Shaping a nanobody against a calcineurin-like phosphoesterase

The target is a calcineurin-like phosphoesterase domain-containing protein, or possibly one domain of it. The site combines helical residues, including Tyr72, Glu73, Cys76, Gln77 and His101, with loop residues such as His47, Phe103 and Met104.

Target sequence: MQFVTSDTHFFHSDLLGIDNFAPRPFPDVATMNQTIIDNWNARVGEHDIVYHLGDIALYFTRPPRKSYEAVYEVLCQLNGRLELVKGNHDSRALFKYLDAHNFMVDGHAKFTFHDVGILLKYDHRQYYLTHYPMMLGIAPQIVNLHGHIHHYSVPTKENINVGVDAPEMAFLHPQPAFGTPITFAEVEEIIAQKTAALAKQN

Starting nanobody: EVQLVESGGGLVQAGGSLRLSCAASGSIGSVLFSRWYRQAPGKQRELVASIFSSGNIYYVDSVKGRFTISRDNAENTLYLQMNSLKPEDTAVYYCWDLYEGDTPTEYWGQGTQVTVSS

In silico complex, binder last:
Amino acid sequence: MQFVTSDTHFFHSDLLGIDNFAPRPFPDVATMNQTIIDNWNARVGEHDIVYHLGDIALYFTRPPRKSYEAVYEVLCQLNGRLELVKGNHDSRALFKYLDAHNFMVDGHAKFTFHDVGILLKYDHRQYYLTHYPMMLGIAPQIVNLHGHIHHYSVPTKENINVGVDAPEMAFLHPQPAFGTPITFAEVEEIIAQKTAALAKQN
Amino acid sequence: EVQLVESGGGLVQAGGSLRLSCAASGSIGSVLFSRWYRQAPGKQRELVASIFSSGNIYYVDSVKGRFTISRDNAENTLYLQMNSLKPEDTAVYYCWDLYEGDTPTEYWGQGTQVTVSS
Repeated sequence: MQFVTSDTHFFHSDLLGIDNFAPRPFPDVATMNQTIIDNWNARVGEHDIVYHLGDIALYFTRPPRKSYEAVYEVLCQLNGRLELVKGNHDSRALFKYLDAHNFMVDGHAKFTFHDVGILLKYDHRQYYLTHYPMMLGIAPQIVNLHGHIHHYSVPTKENINVGVDAPEMAFLHPQPAFGTPITFAEVEEIIAQKTAALAKQN
Repeated sequence: EVQLVESGGGLVQAGGSLRLSCAASGSIGSVLFSRWYRQAPGKQRELVASIFSSGNIYYVDSVKGRFTISRDNAENTLYLQMNSLKPEDTAVYYCWDLYEGDTPTEYWGQGTQVTVSS
């Protein structure tokens, strides 16, 4: 099965509490990380694919290798193969470390890296998977799945925020537990509900 | 080069216990992490448990509370203690090590059969 998520921000202590751009109500980083891992693994199986659209972690250590090792261990605990789109907080050094410590799952690498994004043709849609929200022009059946903007949403039916903080998650019933990657069927439900919500506004 | 050899498999009744061992030999280096996998007939190989060089441990939900992964670094041996065995646990169990190096190298054991009768 294929899933999509974004902006997990593993280790990001500045998000703990309420006075920030993406509040996460956890007592510490370890609890936040474990909650995301548990909720991810409750749905995603070992043989599944997860498209992560960037900002995997924010963690600084001296020496920097300690942060890369810690992030690597978290990502290795996540079920599935990870298709990683680079976000604005994802360093080249982190991605180099992950690639240098890569391994095989069912004949495919655990980590696959994308600088800009991924085009998927799935169930008669063209999904553009990017970190930043993108203007796609006049192209019916094209949908942009993105992260970056956390609790904000682009006011169009074609731009879907799939980040763990995204207001779009509230269109799902039941709403997935925090940090749970969503299916493309759930993306289509979000599109339908968001379209209806936008139509009610005018 | 590293060789991994599993032992401790066998036939056991439901509710029983087994302890699997995986002994590493050869040019043993620094282990990044180790895993147990299992493969039931006609099914895909699945992860059972992971242990990292940091000491962090992960279990899949189906074995949580029943299985315990451990490693004896002095003996270069990975263990899986399997308690409260169910017929669904019947599989060939494989150990897996990932070794640090210029290019990380994975090694697989040849597997040991575990059969749980009802």

Numbering is sequential along each chain, with no antibody scheme. All structures and outcomes here come from computation, not experiment. Each candidate is built on the best design so far, the current lead, and compared with it.

Is predicted binding diminished by S54H, where the binder's CDR2 serine hydrogen-bonds to target Glu73? Yes, greatly. The candidate has no reliable pose, perhaps because an imidazole ring cannot fit where a small hydroxyl reaches the carboxylate.

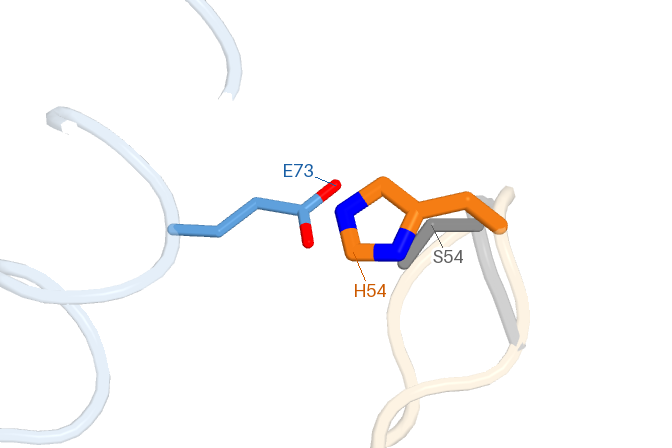
S54H is overlaid on the lead's pose near target Glu73, with the old side chain gray, the new one orange and target residues blue. In every panel, a dashed line is a polar contact in that particular model; the text follows the consensus of the predictions, so the two can differ.

If we make G29S/V31I, at two CDR1 positions without steady target contact, do we lose predicted affinity? No, we gain it, and this candidate becomes the current lead. Neither new residue settles against the target, so the contacts do not explain the gain.

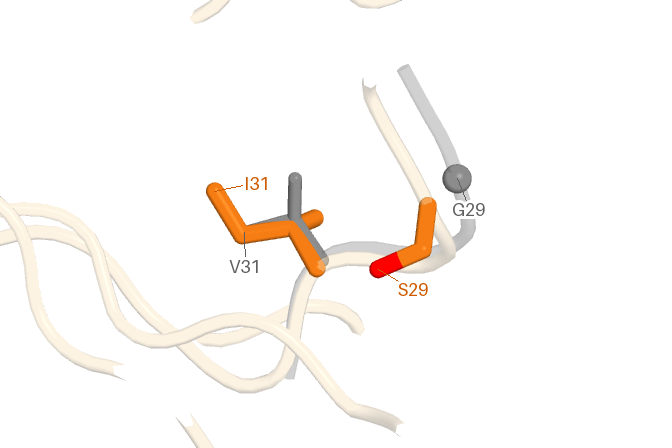
G29S/V31I is shown, with no target residue close enough to draw.

The binder's Phe52 in CDR2 rests against target Glu73, Cys76 and Gln77, and its Leu98 in CDR3 against target Phe103. Does F52G/L98F undermine what the current lead does well? Yes, severely in the prediction, and no dependable pose emerges. Glycine gives up a broad packing surface while phenylalanine may crowd Leu98's space; either could be responsible.

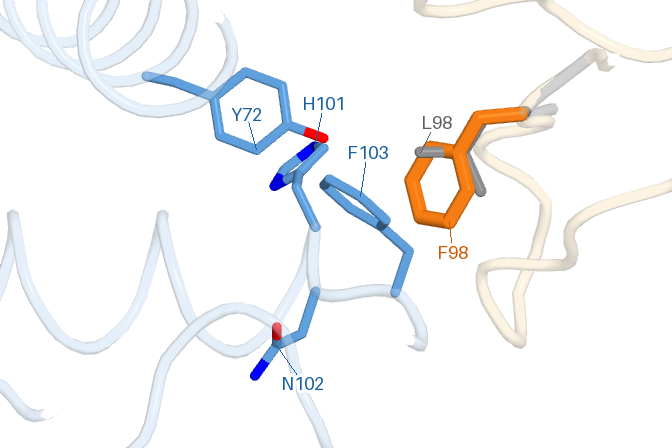
L98F is overlaid on the lead's pose beside target Tyr72, His101, Asn102 and Phe103.

Gain, loss or no change from L32N/W96V, where CDR1 Leu32 lies against target His101 and CDR3 Trp96 against target Phe103? A large predicted loss, with the binder's placement left uncertain. One side chain turns polar and the other shrinks, which probably weakens the nonpolar cover over this patch.

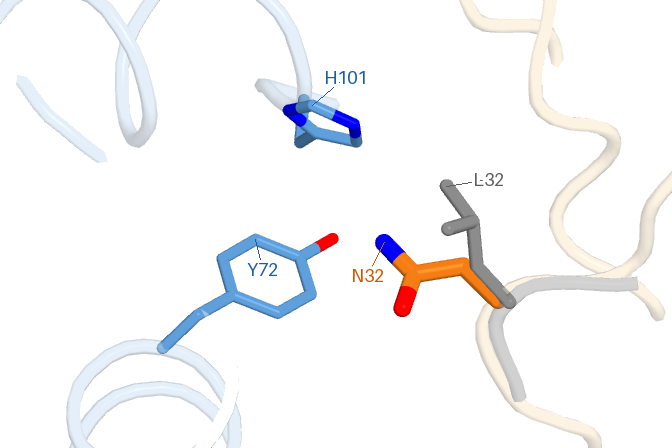
L32N is overlaid on the lead's pose beside target Tyr72 and His101.

In the binder's CDR3, Thr103 has no steady partner and Pro104 meets target Ala100 and His101. Is modelled binding diminished in the T103G/P104V variant? No, it is enhanced, and both replacements enter the current lead. Gly103 makes no lasting contact, and Val104 keeps only His101. Elsewhere, binder Glu100 gains a hydrogen bond to target His101, while binder Tyr37 and Tyr58 pack against target Glu46 and Asn41, respectively. A more flexible loop may settle better, though neither replacement can be credited alone.

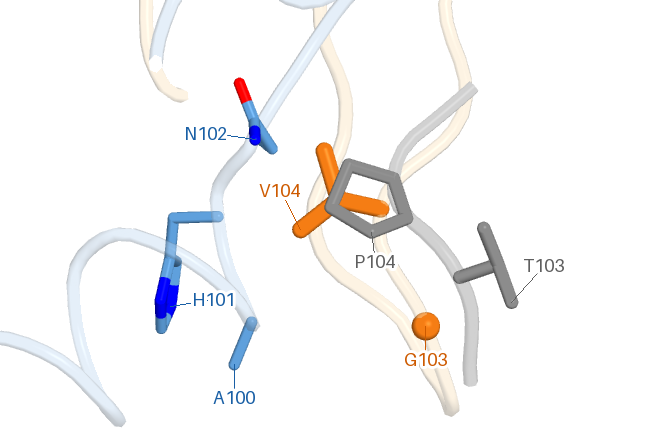
T103G/P104V is shown with target Ala100, His101 and Asn102.

CDR1 Arg35 hydrogen-bonds to the backbone of target Cys76, and binder Ser54 to target Glu73. If we make R35Y/S54H, do we lose affinity? Yes, predicted affinity falls steeply, and no convincing pose is found. Tyrosine may not reproduce arginine's bond, but S54H was already very damaging alone, so this says little about position 35.

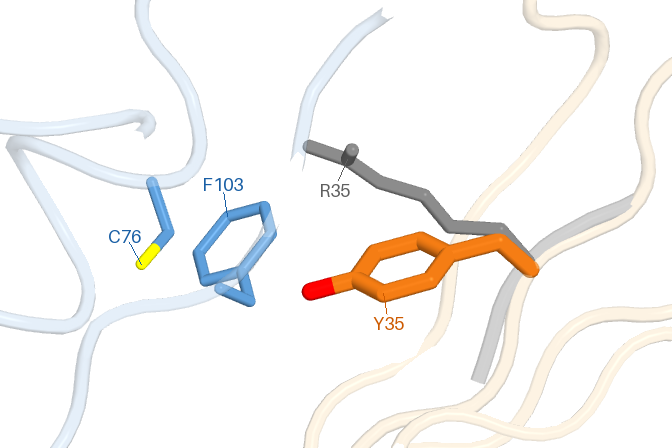
R35Y is overlaid on the lead's pose beside target Cys76 and Phe103.

Binder Trp96 packs against target Phe103, while CDR3 Glu106 lies against target Met104 and hydrogen-bonds to its backbone. Does W96V/E106I undermine the current lead? Yes, predicted binding is weaker. Val96 loses steady contact, and Ile106 only grazes target Phe103 and Met104. Contacts shift elsewhere, including a new salt bridge from binder Arg45 to target Asp106. That apparently cannot offset losing an aromatic ring and a hydrogen-bonding side chain.

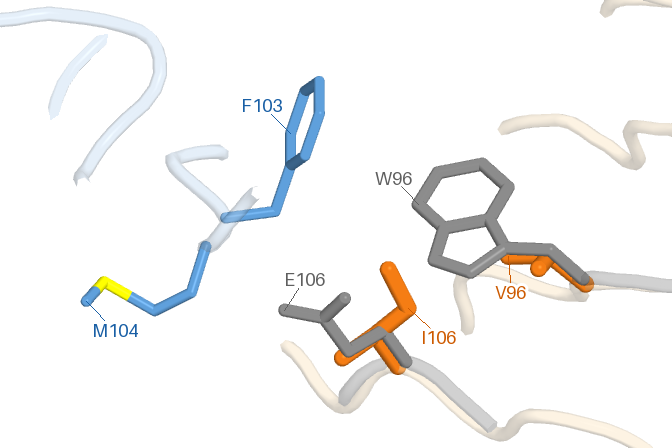
W96V/E106I is shown with target Phe103 and Met104.

Gain, loss or no change from E106Q alone, at that same contact with target Met104? A predicted gain, making this the current lead. Gln106 preserves both the packing and the backbone hydrogen bond, although binder Tyr37 and Leu47 lose their contacts with target Glu46. A neutral amide plausibly offers the same reach without the cost of partly burying a charge.

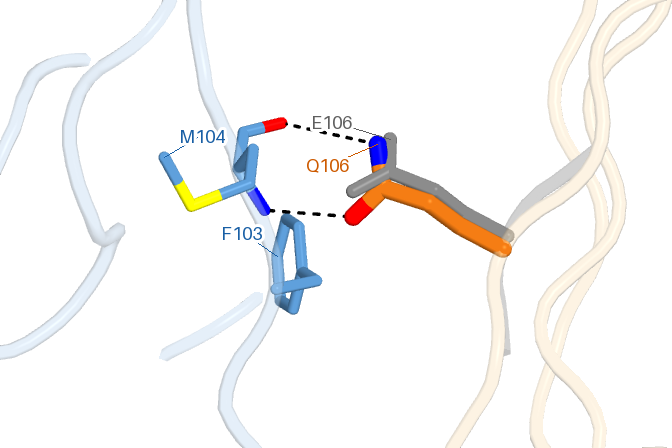
E106Q is shown with target Phe103 and Met104.

Binder Leu32 touches target His101, and its CDR1 neighbour Phe33 spans target Tyr72, Cys76 and Phe103. Is predicted binding diminished by L32E/F33L? Yes, sharply. Glu32 packs against His101 and hydrogen-bonds to it, but binder Glu100 loses its own bond there, and Leu33 reaches only Cys76. One hydrogen bond is thus traded for another while packing on two aromatic residues disappears, a likely source of the loss.

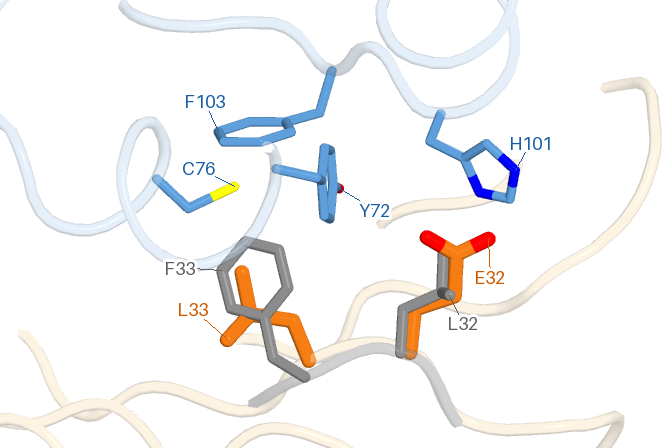
L32E/F33L is shown with target Tyr72, Cys76, His101 and Phe103.

If we make S54R/Q106T, changing the binder's hydrogen-bond partners for target Glu73 and the Met104 backbone, do we lose predicted affinity? Yes, it falls. Arg54 forms a salt bridge with Glu73, yet binder Asn56 loses its bond to that residue, and binder Leu32 and Phe33 slip off target His101 and Tyr72. Thr106 merely brushes target Phe103. Despite new contacts from binder Asn56 and Tyr58, the pattern suggests that arginine displaces the binder and threonine is too short.

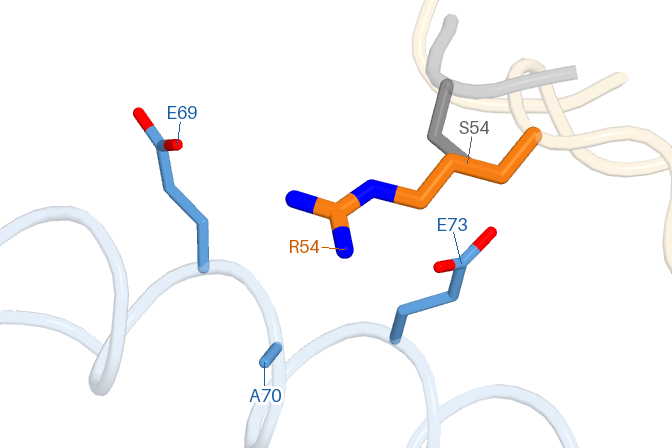
S54R is shown with target Glu69, Ala70 and Glu73.

Does L98P/Q106E, altering the binder residues that meet target Phe103 and Met104, undermine the current lead? Yes, the predicted drop is large and the pose becomes unreliable. Earlier leads held their pose with Glu106, so suspicion falls mainly on proline, which could distort CDR3 and remove leucine's packing.

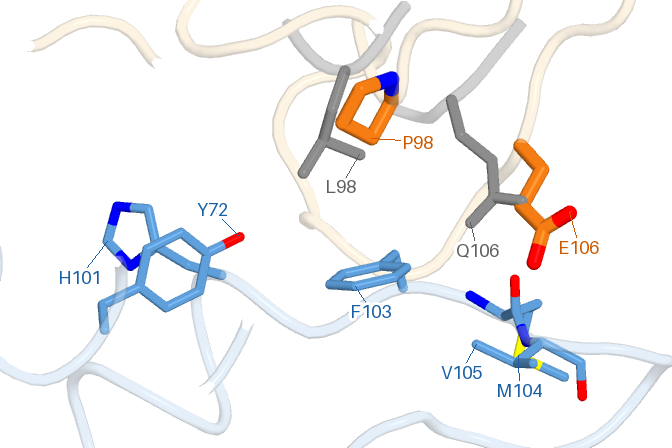
L98P/Q106E is overlaid on the lead's pose beside target Tyr72, His101, Phe103, Met104 and Val105.

Gain, loss or no change from L32E by itself, replacing the leucine against target His101? A predicted loss. Glu32 makes only glancing contact with target Tyr72 and His101, and binder Tyr58 loses its hydrogen bond to target Asn41. This spot seems to prefer a nonpolar side chain. The drop is milder than with L32E/F33L, implying that F33L adds harm of its own.

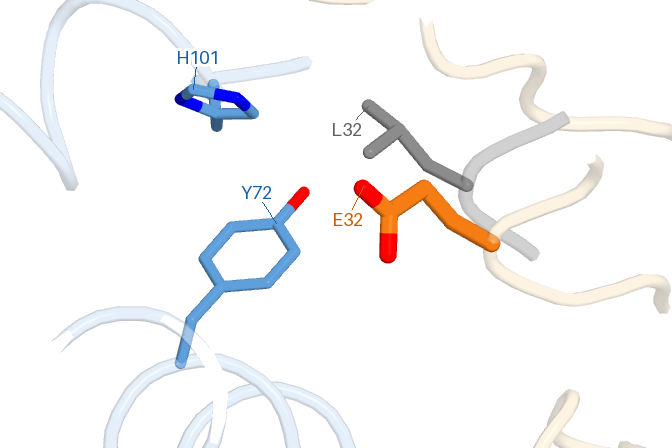
L32E is shown with target Tyr72 and His101.

Binder Ser54 bonds to target Glu73, and binder Val104 rests on target His101. Is modelled binding diminished in the S54K/V104T variant? Yes, it is. Lys54 forms a salt bridge with target Glu69 instead, while Thr104 stays against His101. Lysine may overshoot Glu73, consistent with the other bulky residues tried here, though threonine's polarity could contribute.

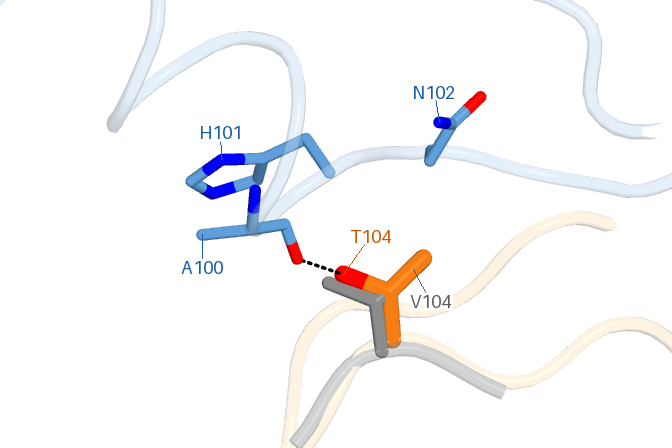
V104T is shown with target Ala100, His101 and Asn102.

If we make F33P/L98N, where binder Phe33 covers target Tyr72, Cys76 and Phe103 and binder Leu98 also meets Phe103, do we lose affinity? Yes, predicted affinity falls a long way, with no trustworthy pose. Stripping two hydrophobic partners from the same target ring is a likely cause, and proline may also bend CDR1.

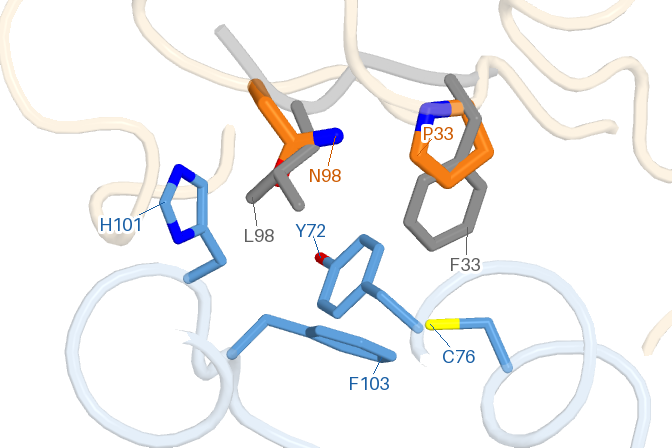
F33P/L98N is overlaid on the lead's pose beside target Tyr72, Cys76, His101 and Phe103.

Does F33I/F52K, replacing the two binder rings that lie against target Cys76 and nearby residues, undermine the current lead? Yes, heavily in the prediction, and the candidate cannot be placed with confidence. Isoleucine and lysine probably cannot match the flat surfaces those rings present to the helix, though their separate effects are unknown.

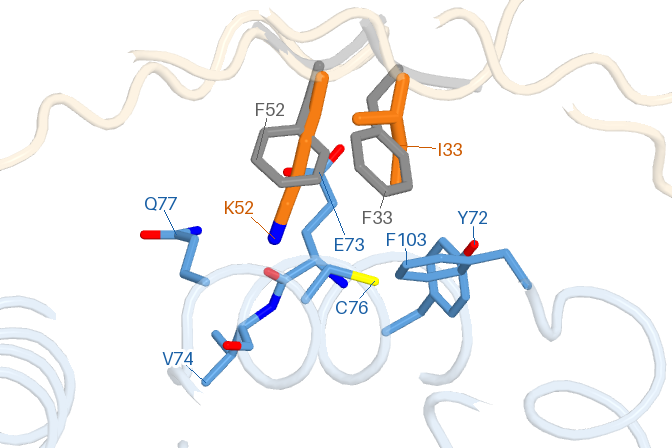
F33I/F52K is overlaid on the lead's pose beside target Tyr72, Glu73, Val74, Cys76, Gln77 and Phe103.

The best design overall carries G29S/V31I/T103G/P104V/E106Q. It is predicted to bind far better than the starting nanobody, with a confidently modelled interface.

Final nanobody: EVQLVESGGGLVQAGGSLRLSCAASGSISSILFSRWYRQAPGKQRELVASIFSSGNIYYVDSVKGRFTISRDNAENTLYLQMNSLKPEDTAVYYCWDLYEGDGVTQYWGQGTQVTVSS

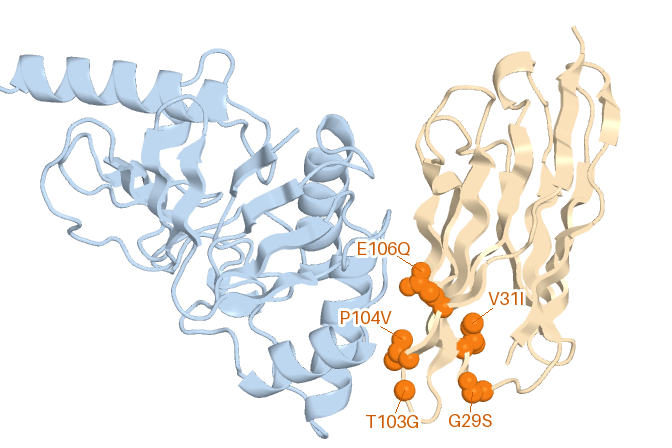
The final complex has the target in pale blue, the binder in pale orange and the side chains that differ from the start as orange spheres.

So what does this target want? The predictions favor a hydrophobic core, with binder Phe33 and Phe52 against the helix bearing target Cys76, binder Trp96 and Leu98 on target Phe103, and binder Leu32 and Val104 on target His101. Much of that evidence comes from paired replacements, so individual contributions remain uncertain.

Around the core, they favor polar side chains of suitable length: binder Ser54 and Asn56 for target Glu73, and neutral Gln106 for the target Met104 backbone. In the final model, binder Arg35 also bonds to the target Cys76 backbone and Tyr58 to target Asn41. Binder Glu100 engages target Arg65 and His101, and framework Gln44 and Arg45 meet target His47.

The predictions disfavor bulk at binder position 54, even when it brings a salt bridge, along with polar residues at 32 and loss of the core's rings or Leu98. The modelled gains come from changes at the edges that leave this core intact.